Designing a nanobody against a glutaredoxin family protein

The target is a glutaredoxin family protein from Gammaproteobacteria. The binder is a 125-residue nanobody.

Target sequence: MTRRVAKLYVTDDCSLCDIALDMLIRSKVMSGVVLTTVDVALDDDLFTTYGDLIPVLAYAGNTMNWPFTMTDIESFIAQSEKRS

Starting nanobody: QVQLVESGGGLVQTGGSLRLSCAASGRTFEIKGVGWFRQAPGKEREFVSSIWLSGGRTFYANSVKGRFTISRDNAKNTVYLQMNSLKAEDTAVYYCAATTDPNVVIINDDAVDYWGQGTQVTVSS

The predicted pose of the binder on its target:
């Protein structure tokens, strides 16, 4: 079983990204999931793909764009687990 | 290897304050983030707070936000947890935790590469 890793695509000085991080910290569904961040400003392809969409949560090959709620995070992680 | 040693625990009355220290030794340059967890008797260990060492960004569990402050002193390789307005539910063994991955946010046990041995905090009514 590989380590369960989620990515949050972000930039520095992003208030929406801060809100998303606070949501993830408070979400119990993240138990057992390692949260990482990816700074899209450091990669031209990532910036083109995600720069207007951040914060973007990625897990198990799926993505969920802002805006999202804590309920959306729960559903997203649960649905992605079923299709792992 | 990295070693983490907690100190500063003890007995304190409700409404009081306490400061925990986590001193790091060994290959301290590998440490990229430090956090605090706690475990009350009969409960699972839970996240309290963490700090990203490169930028100093901090994170807090909702239950401690506004009451606890995490900080660091890089010259001493030490991270602190200032605990104010203490409540009975803060009673627990507090563990220092570290990650060596600069992209990882410490929010749960799975993020942790190194653990300390723990220090007891007891809040009496």
């Amino acid at each position: 079983m590989t380590r369960r890793v989620a990515k949050l695509y972000v930039t520095d000085d992003c208030s929406l990204c801060d809100i998303a991080l606070d949501m993830l910290i408070r979400s119990k569904v993240m138990s057992g999931v390692v949260l990482t961040t990816v700074d899209v400003a450091l990669d031209d392809d990532l910036f083109t793909t995600y720069g207007d969409l951040i914060p973007v949560l990625a897990y198990a090959g799926n993505t969920m764009n802002w805006p999202f709620t804590m309920t959306d995070i729960e559903s997203f992680i649960a649905q992605s687990e079923k299709r792992s | 290897q990295v070693q983490l040693v907690e100190s500063g625990g003890g007995l304190v009355q409700t409404g009081g304050s306490l400061r925990l220290s986590c001193a790091a030794s060994g290959r301290t340059f590998e440490i990229k983030g430090v956090g605090w967890f706690r475990q009350a008797p009969g409960k699972e260990r839970e996240f309290v707070s963490s700090i990203w060492l490169s930028g100093g960004r901090t994170f807090y569990a909702n239950s401690v936000k506004g009451r606890f402050t995490i900080s660091r002193d890089n010259a001493k390789n030490t991270v602190y947890l200032q605990m104010n307005s203490l409540k009975a539910e803060d009673t627990a063994v507090y563990y220092c935790a570290a990650t060596t991955d600069p992209n990882v946010v410490i929010i749960n046990d799975d993020a942790v590469d190194y653990w300390g041995q723990g220090t007891q905090v007891t809040v009496s009514s």

The site spans the target's helical residues from C17 to S31, strand residues V10 and V34 to T37, and nearby loops. Numbering runs sequentially along each chain, not by an antibody scheme. All structures and binding effects here are computed, not observed.

Each variant is built on, and compared with, the best design so far. Substitutions are always in the nanobody.

In CDR3, I107 rests against the target's I25, M30 and L35. Is the predicted effect of I107F on affinity enhancing, neutral or detrimental?

Prediction: Strongly enhancing, and I107F is kept. Phenylalanine meets the same residues, and its broad ring probably covers this hydrophobic patch more fully. The nanobody's framework residue F47 loses contact with I25.

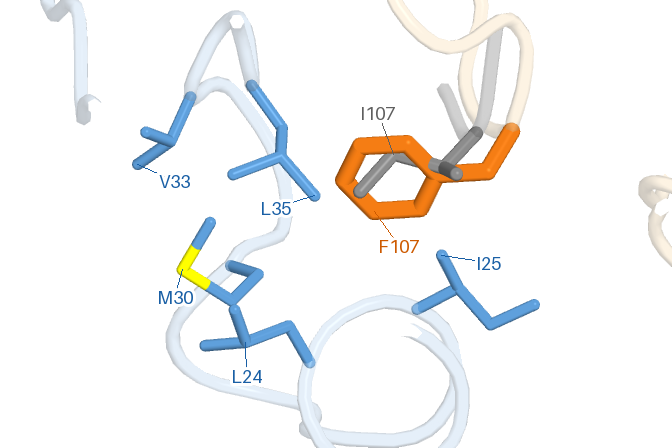
I107F beside the target's I25, M30 and L35, with the old side chain gray, the new one orange and target residues blue. Throughout, dashed lines are the polar contacts of just the one model drawn; the description keeps to bonds found in a majority of the models.

In CDR2, R57 forms a salt bridge with the target's D18. Would R57M leave predicted binding unaffected?

Prediction: No, binding would drop, so R57 stays. Methionine lies against the target's D18 and L21 but has no charge, and its packing apparently cannot replace the salt bridge.

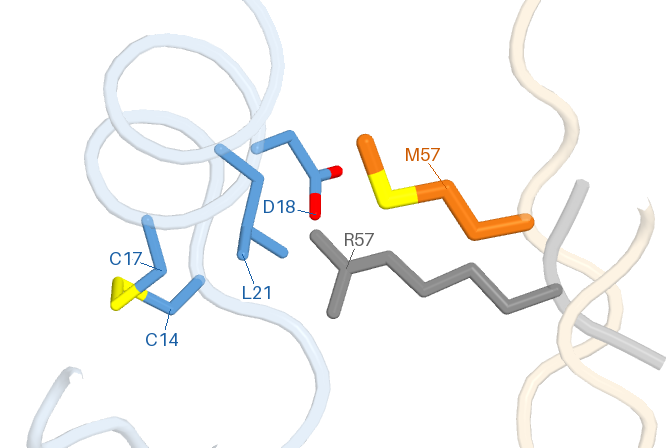
R57M with the target's D18 and L21.

R57 pairs with the target's D18, while N108 in CDR3 hydrogen-bonds to the target backbone at M30 and V33. Is R57N+N108F an upgrade?

Prediction: No, a large downgrade, and it is discarded. No reliable binding arrangement emerges. Asparagine lacks arginine's charge and a phenyl ring cannot donate hydrogen bonds, so either substitution could be responsible.

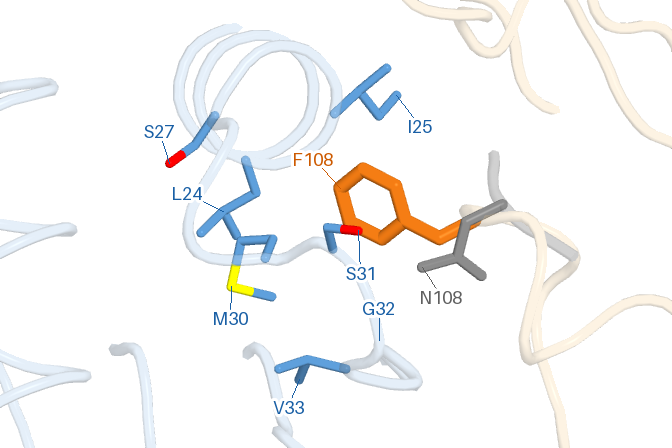
N108F near the target's M30, S31, G32 and V33.

In CDR2, F59 covers the target's L21 and I25. What is the net effect of F59M on modelled binding?

Prediction: Essentially none, and F59 remains. Methionine reaches the same residues, suggesting that a flexible hydrophobic chain can stand in for the ring. Elsewhere, the nanobody's W52 and V104 lose their contacts with the target's T37 and V34.

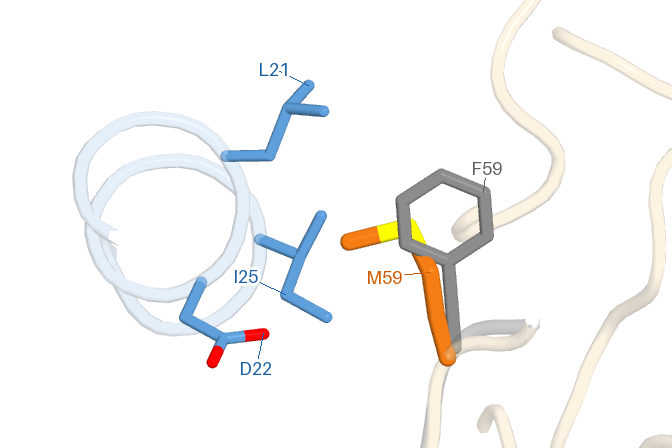
F59M with the target's L21, D22 and I25.

F59 contacts the target's L21 and I25, and F107 its I25, M30 and L35. Is F59W+F107Y expected to be enhancing, neutral or detrimental?

Prediction: Detrimental, so neither is adopted. Tryptophan keeps I25 but loses L21. Tyrosine retains the packing and adds hydrogen bonds to the target's M30 and V33 backbone. Poorer fit at 59 or the cost of burying a hydroxyl at 107 may outweigh those bonds.

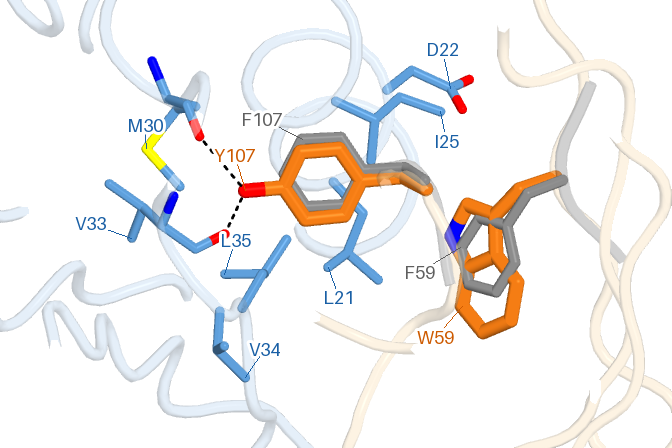
F59W+F107Y with the target's L21, I25, M30, V33 and L35.

W52 in CDR2 leans on the target's T37, and V104 in CDR3 on its V34. Would W52L+V104T leave predicted binding unchanged?

Prediction: No, binding would rise, and both are carried forward. L52 only grazes T37, and T104 only brushes the target's V34 to T36. However, R57 now reaches the target's L21 and hydrogen-bonds to its T11 backbone, while D110 in CDR3 bonds to its G32 backbone. The pair may let neighboring residues settle more closely.

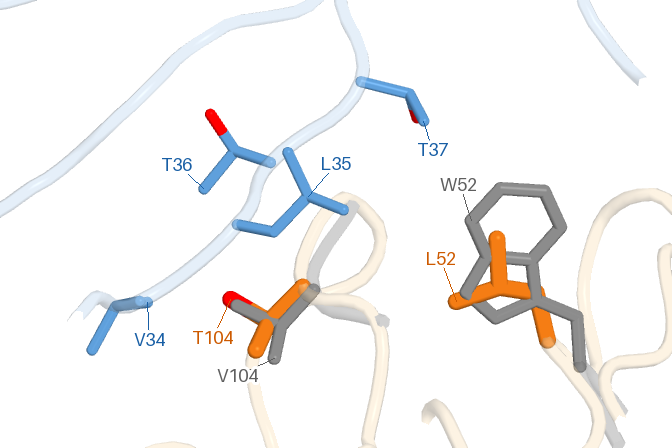
W52L+V104T along the target's V34 to T37.

T104 lightly touches the target's V34 to T36, and F107 sits on its I25, M30 and L35. Is T104V+F107I an upgrade?

Prediction: No, a downgrade, so T104 and F107 stay. Valine regains V34, isoleucine meets the same patch as the ring, and F47 returns to I25. These contacts do not explain the loss, though it agrees with the earlier preference for phenylalanine.

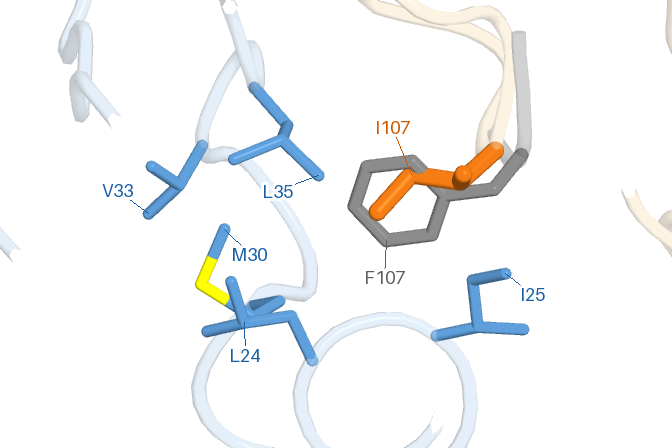
F107I beside the target's I25, M30 and L35.

F59 lies on the target's L21 and I25, and N108 bonds to its M30 and V33 backbone. What net effect does F59W+N108K have on modelled binding?

Prediction: A large net loss, and the variant is dropped. The complex cannot be modelled with confidence. Lysine may be too long to reproduce asparagine's bonds, but tryptophan, present in an earlier loss, may also contribute.

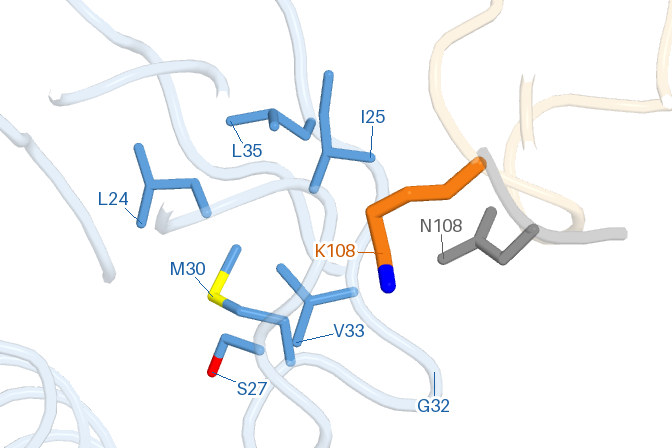
N108K near the target's M30, G32 and V33.

R57 engages the target's T11, D18 and L21, while D110 touches its G32 and bonds to that backbone. Is R57D+D110W expected to enhance affinity, leave it alone or harm it?

Prediction: Strongly detrimental, so it is set aside. D57 puts a negative charge near D18, probably turning attraction into repulsion. W110 still touches G32 but loses the hydrogen bond.

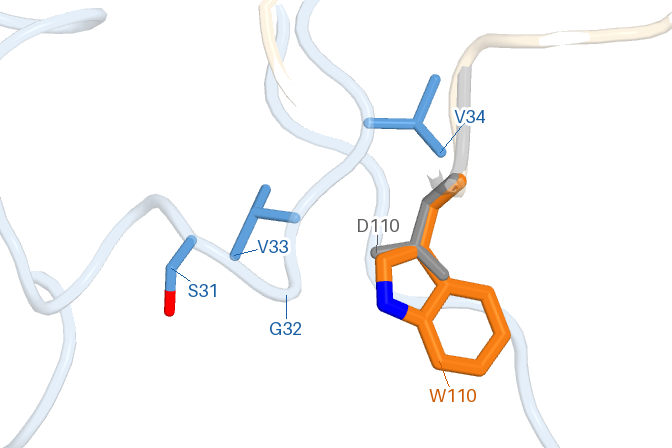
D110W with the target's S31 to V34.

R57 contacts the target's T11, D18 and L21. In CDR3, V105 lies against the target's L35 and pairs with it backbone to backbone. Would predicted binding be unaffected by R57P+V105A?

Prediction: No, it would drop sharply, and neither is kept. No dependable docking is found. Proline removes the charge and constrains the backbone, while alanine offers less hydrophobic surface, and either could matter.

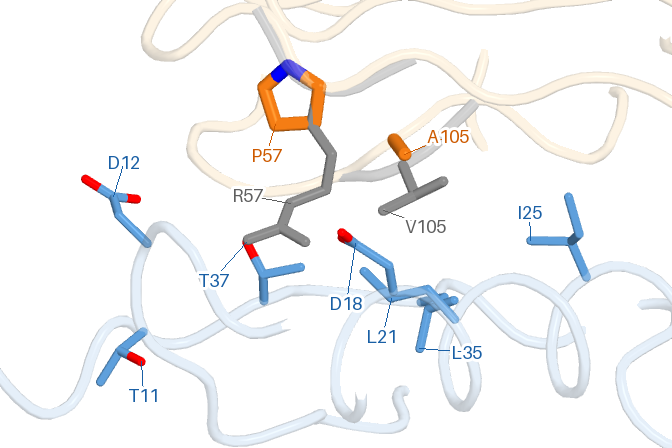
R57P+V105A laid onto the earlier design's pose, near the target's T11, D18, L21 and L35.

V105 pairs with the target's L35, and F107 covers its I25, M30 and L35. Is V105I+F107L an upgrade?

Prediction: No, a severe downgrade, and it is rejected. The nanobody's placement becomes uncertain. Both side chains remain hydrophobic, which suggests that shape also matters around L35.

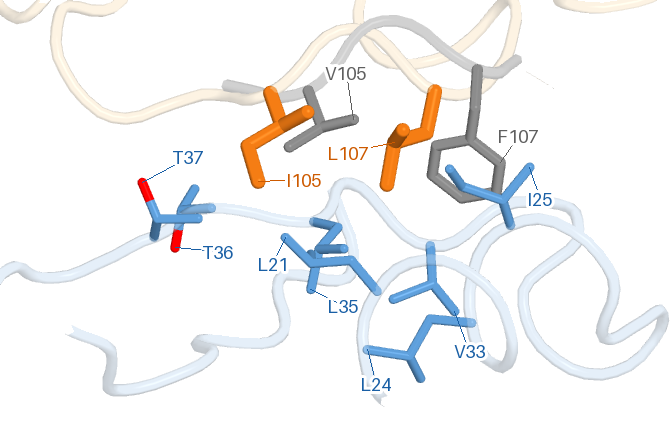
V105I+F107L with the target's I25 and L35.

F59 and F107 both touch the target's I25, with F59 also on L21 and F107 on M30 and L35. What is the net effect of F59H+F107D on computed binding?

Prediction: A large net loss, so both phenylalanines remain. No convincing complex forms in the model. Putting polar or charged groups against this hydrophobic surface would probably cost them their hydration with little in return.

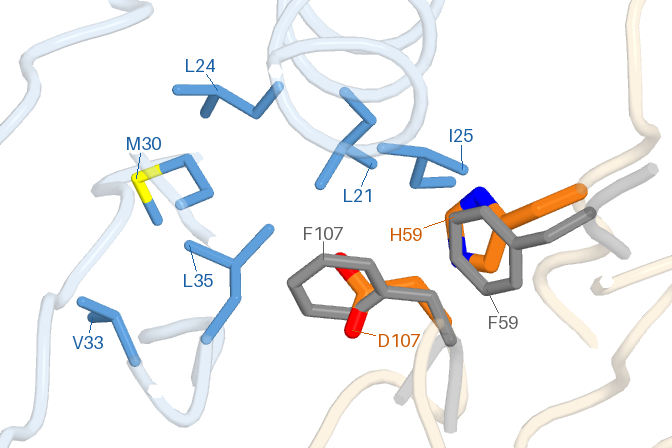
F59H+F107D with the target's L21, I25, M30 and L35.

D110 touches the target's G32 and bonds to its backbone, while D113, also in CDR3, makes no lasting target contact. Is the predicted effect of D110N+D113N enhancing, neutral or detrimental?

Prediction: Enhancing, and both join the best design so far. N110 touches G32 without the hydrogen bond, N113 still has no lasting contact, and N108 gains a bond to the target's S31 backbone. Less negative charge may suit this acidic target, though the two substitutions cannot be credited separately.

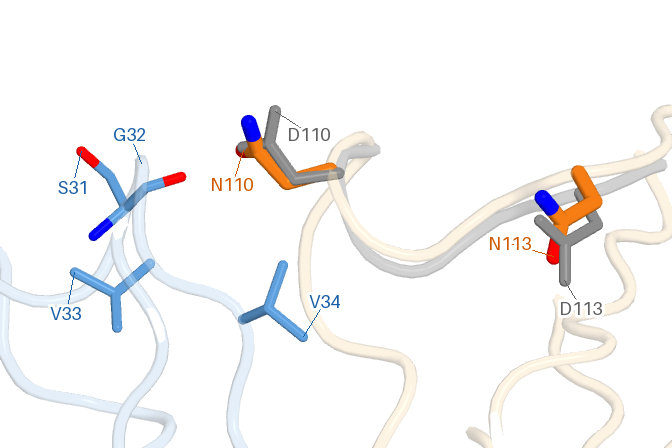
D110N+D113N with the target's S31 to V34.

In CDR3, D101 forms a salt bridge with the target's R3, and F107 rests on its I25, M30 and L35. Would D101Y+F107I leave expected binding as it is?

Prediction: No, it would fall steeply, and the variant is discarded. Tyrosine touches R3 without pairing charges, isoleucine keeps the same partners, and N108 loses its bond to S31. Giving up the salt bridge probably compounds the loss of the ring.

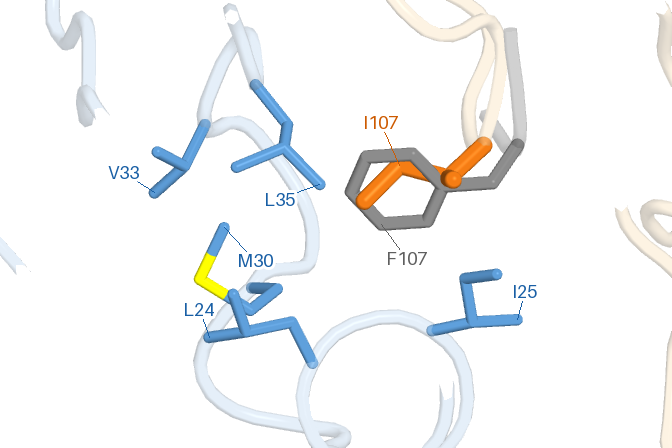
F107I with the target's L24, I25, M30, V33 and L35.

F107 contacts the target's I25, M30 and L35, and N110 its G32. Is F107I+N110Y an upgrade?

Prediction: No, a downgrade, so neither is retained. Both replacements keep their partners, and F47 again reaches I25. Isoleucine's weaker showing at 107 could account for the result, leaving tyrosine's effect unclear.

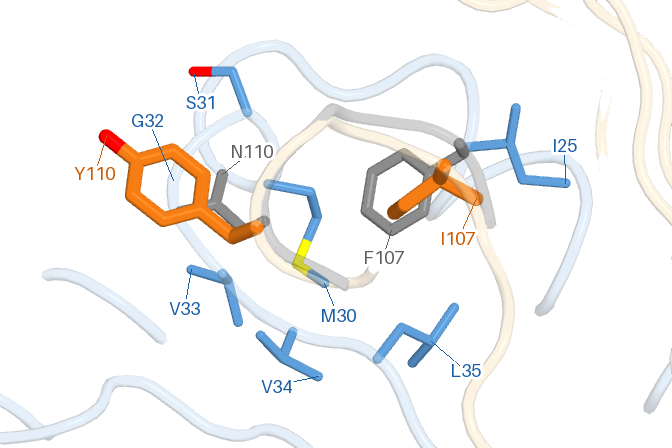
F107I+N110Y with the target's I25, M30, G32 and L35.

R57 engages the target's T11, D18 and L21, and V105 its L35. What is the net effect of R57D+V105I on modelled binding?

Prediction: A large net loss, and it is not adopted. I105 preserves the packing and backbone pairing with L35, but D57 has no stable contact, and D101 loses its salt bridge to the target's R3. The missing charge pairs are a plausible cause.

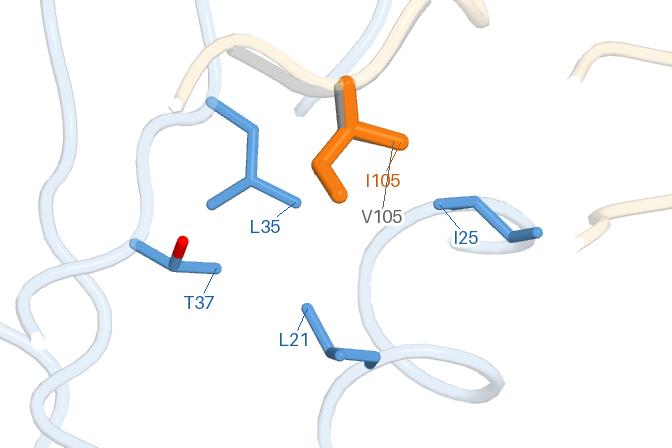
V105I near the target's L35 and T37.

F107 lies across the target's I25, M30 and L35, while N110 touches its G32. Is F107T+N110D expected to be enhancing, neutral or detrimental?

Prediction: Detrimental, so F107 and N110 stay. Threonine retains only I25, and D110 trades G32 for a hydrogen bond from its backbone to the target's R3. The smaller, more polar residue at 107 probably leaves the patch poorly covered.

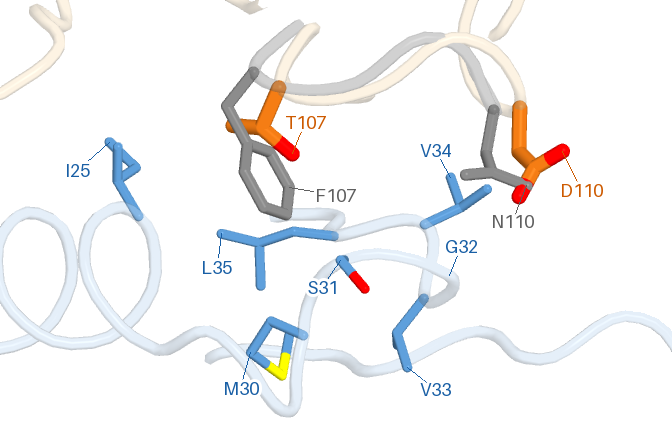
F107T+N110D with the target's I25, M30, G32 and L35.

The best design overall is W52L+V104T+I107F+D110N+D113N. It is predicted to bind far better than the starting nanobody, with a confidently modelled interface.

Final nanobody: QVQLVESGGGLVQTGGSLRLSCAASGRTFEIKGVGWFRQAPGKEREFVSSILLSGGRTFYANSVKGRFTISRDNAKNTVYLQMNSLKAEDTAVYYCAATTDPNTVIFNDNAVNYWGQGTQVTVSS

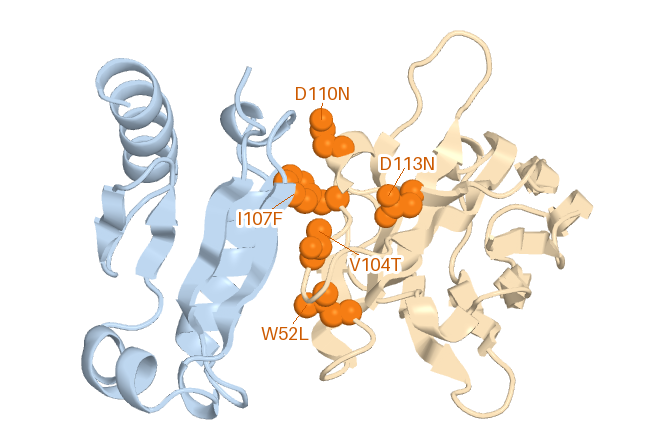
The whole final complex, with the target pale blue, the nanobody pale orange and side chains that differ from the start as orange spheres.

The predictions favor hydrophobic cover at the center of this site: phenylalanine at nanobody position 107 over the target's I25, M30 and L35, and phenylalanine or methionine at 59 over its L21 and I25. The nanobody's N103 and V105 pair with the target backbone at T37 and L35, and N108's compact amide bonds to the backbone at M30, S31 and V33.

Around that center, the favored design matches charges: nanobody R57 with target D18, K65 with D22, and D101 with R3. Its framework residues Y60 and N62 also hydrogen-bond to the target's R26. Leucine at 52 with threonine at 104, and asparagine at both 110 and 113, are favored as pairs.

The predictions argue most directly against removing the positive charge at 57 or the ring at 107. Variants with tryptophan or histidine at 59, tyrosine at 107, a larger residue at 108, or a replacement for D101 or V105 also fare worse, though each carries a second substitution that may share the blame.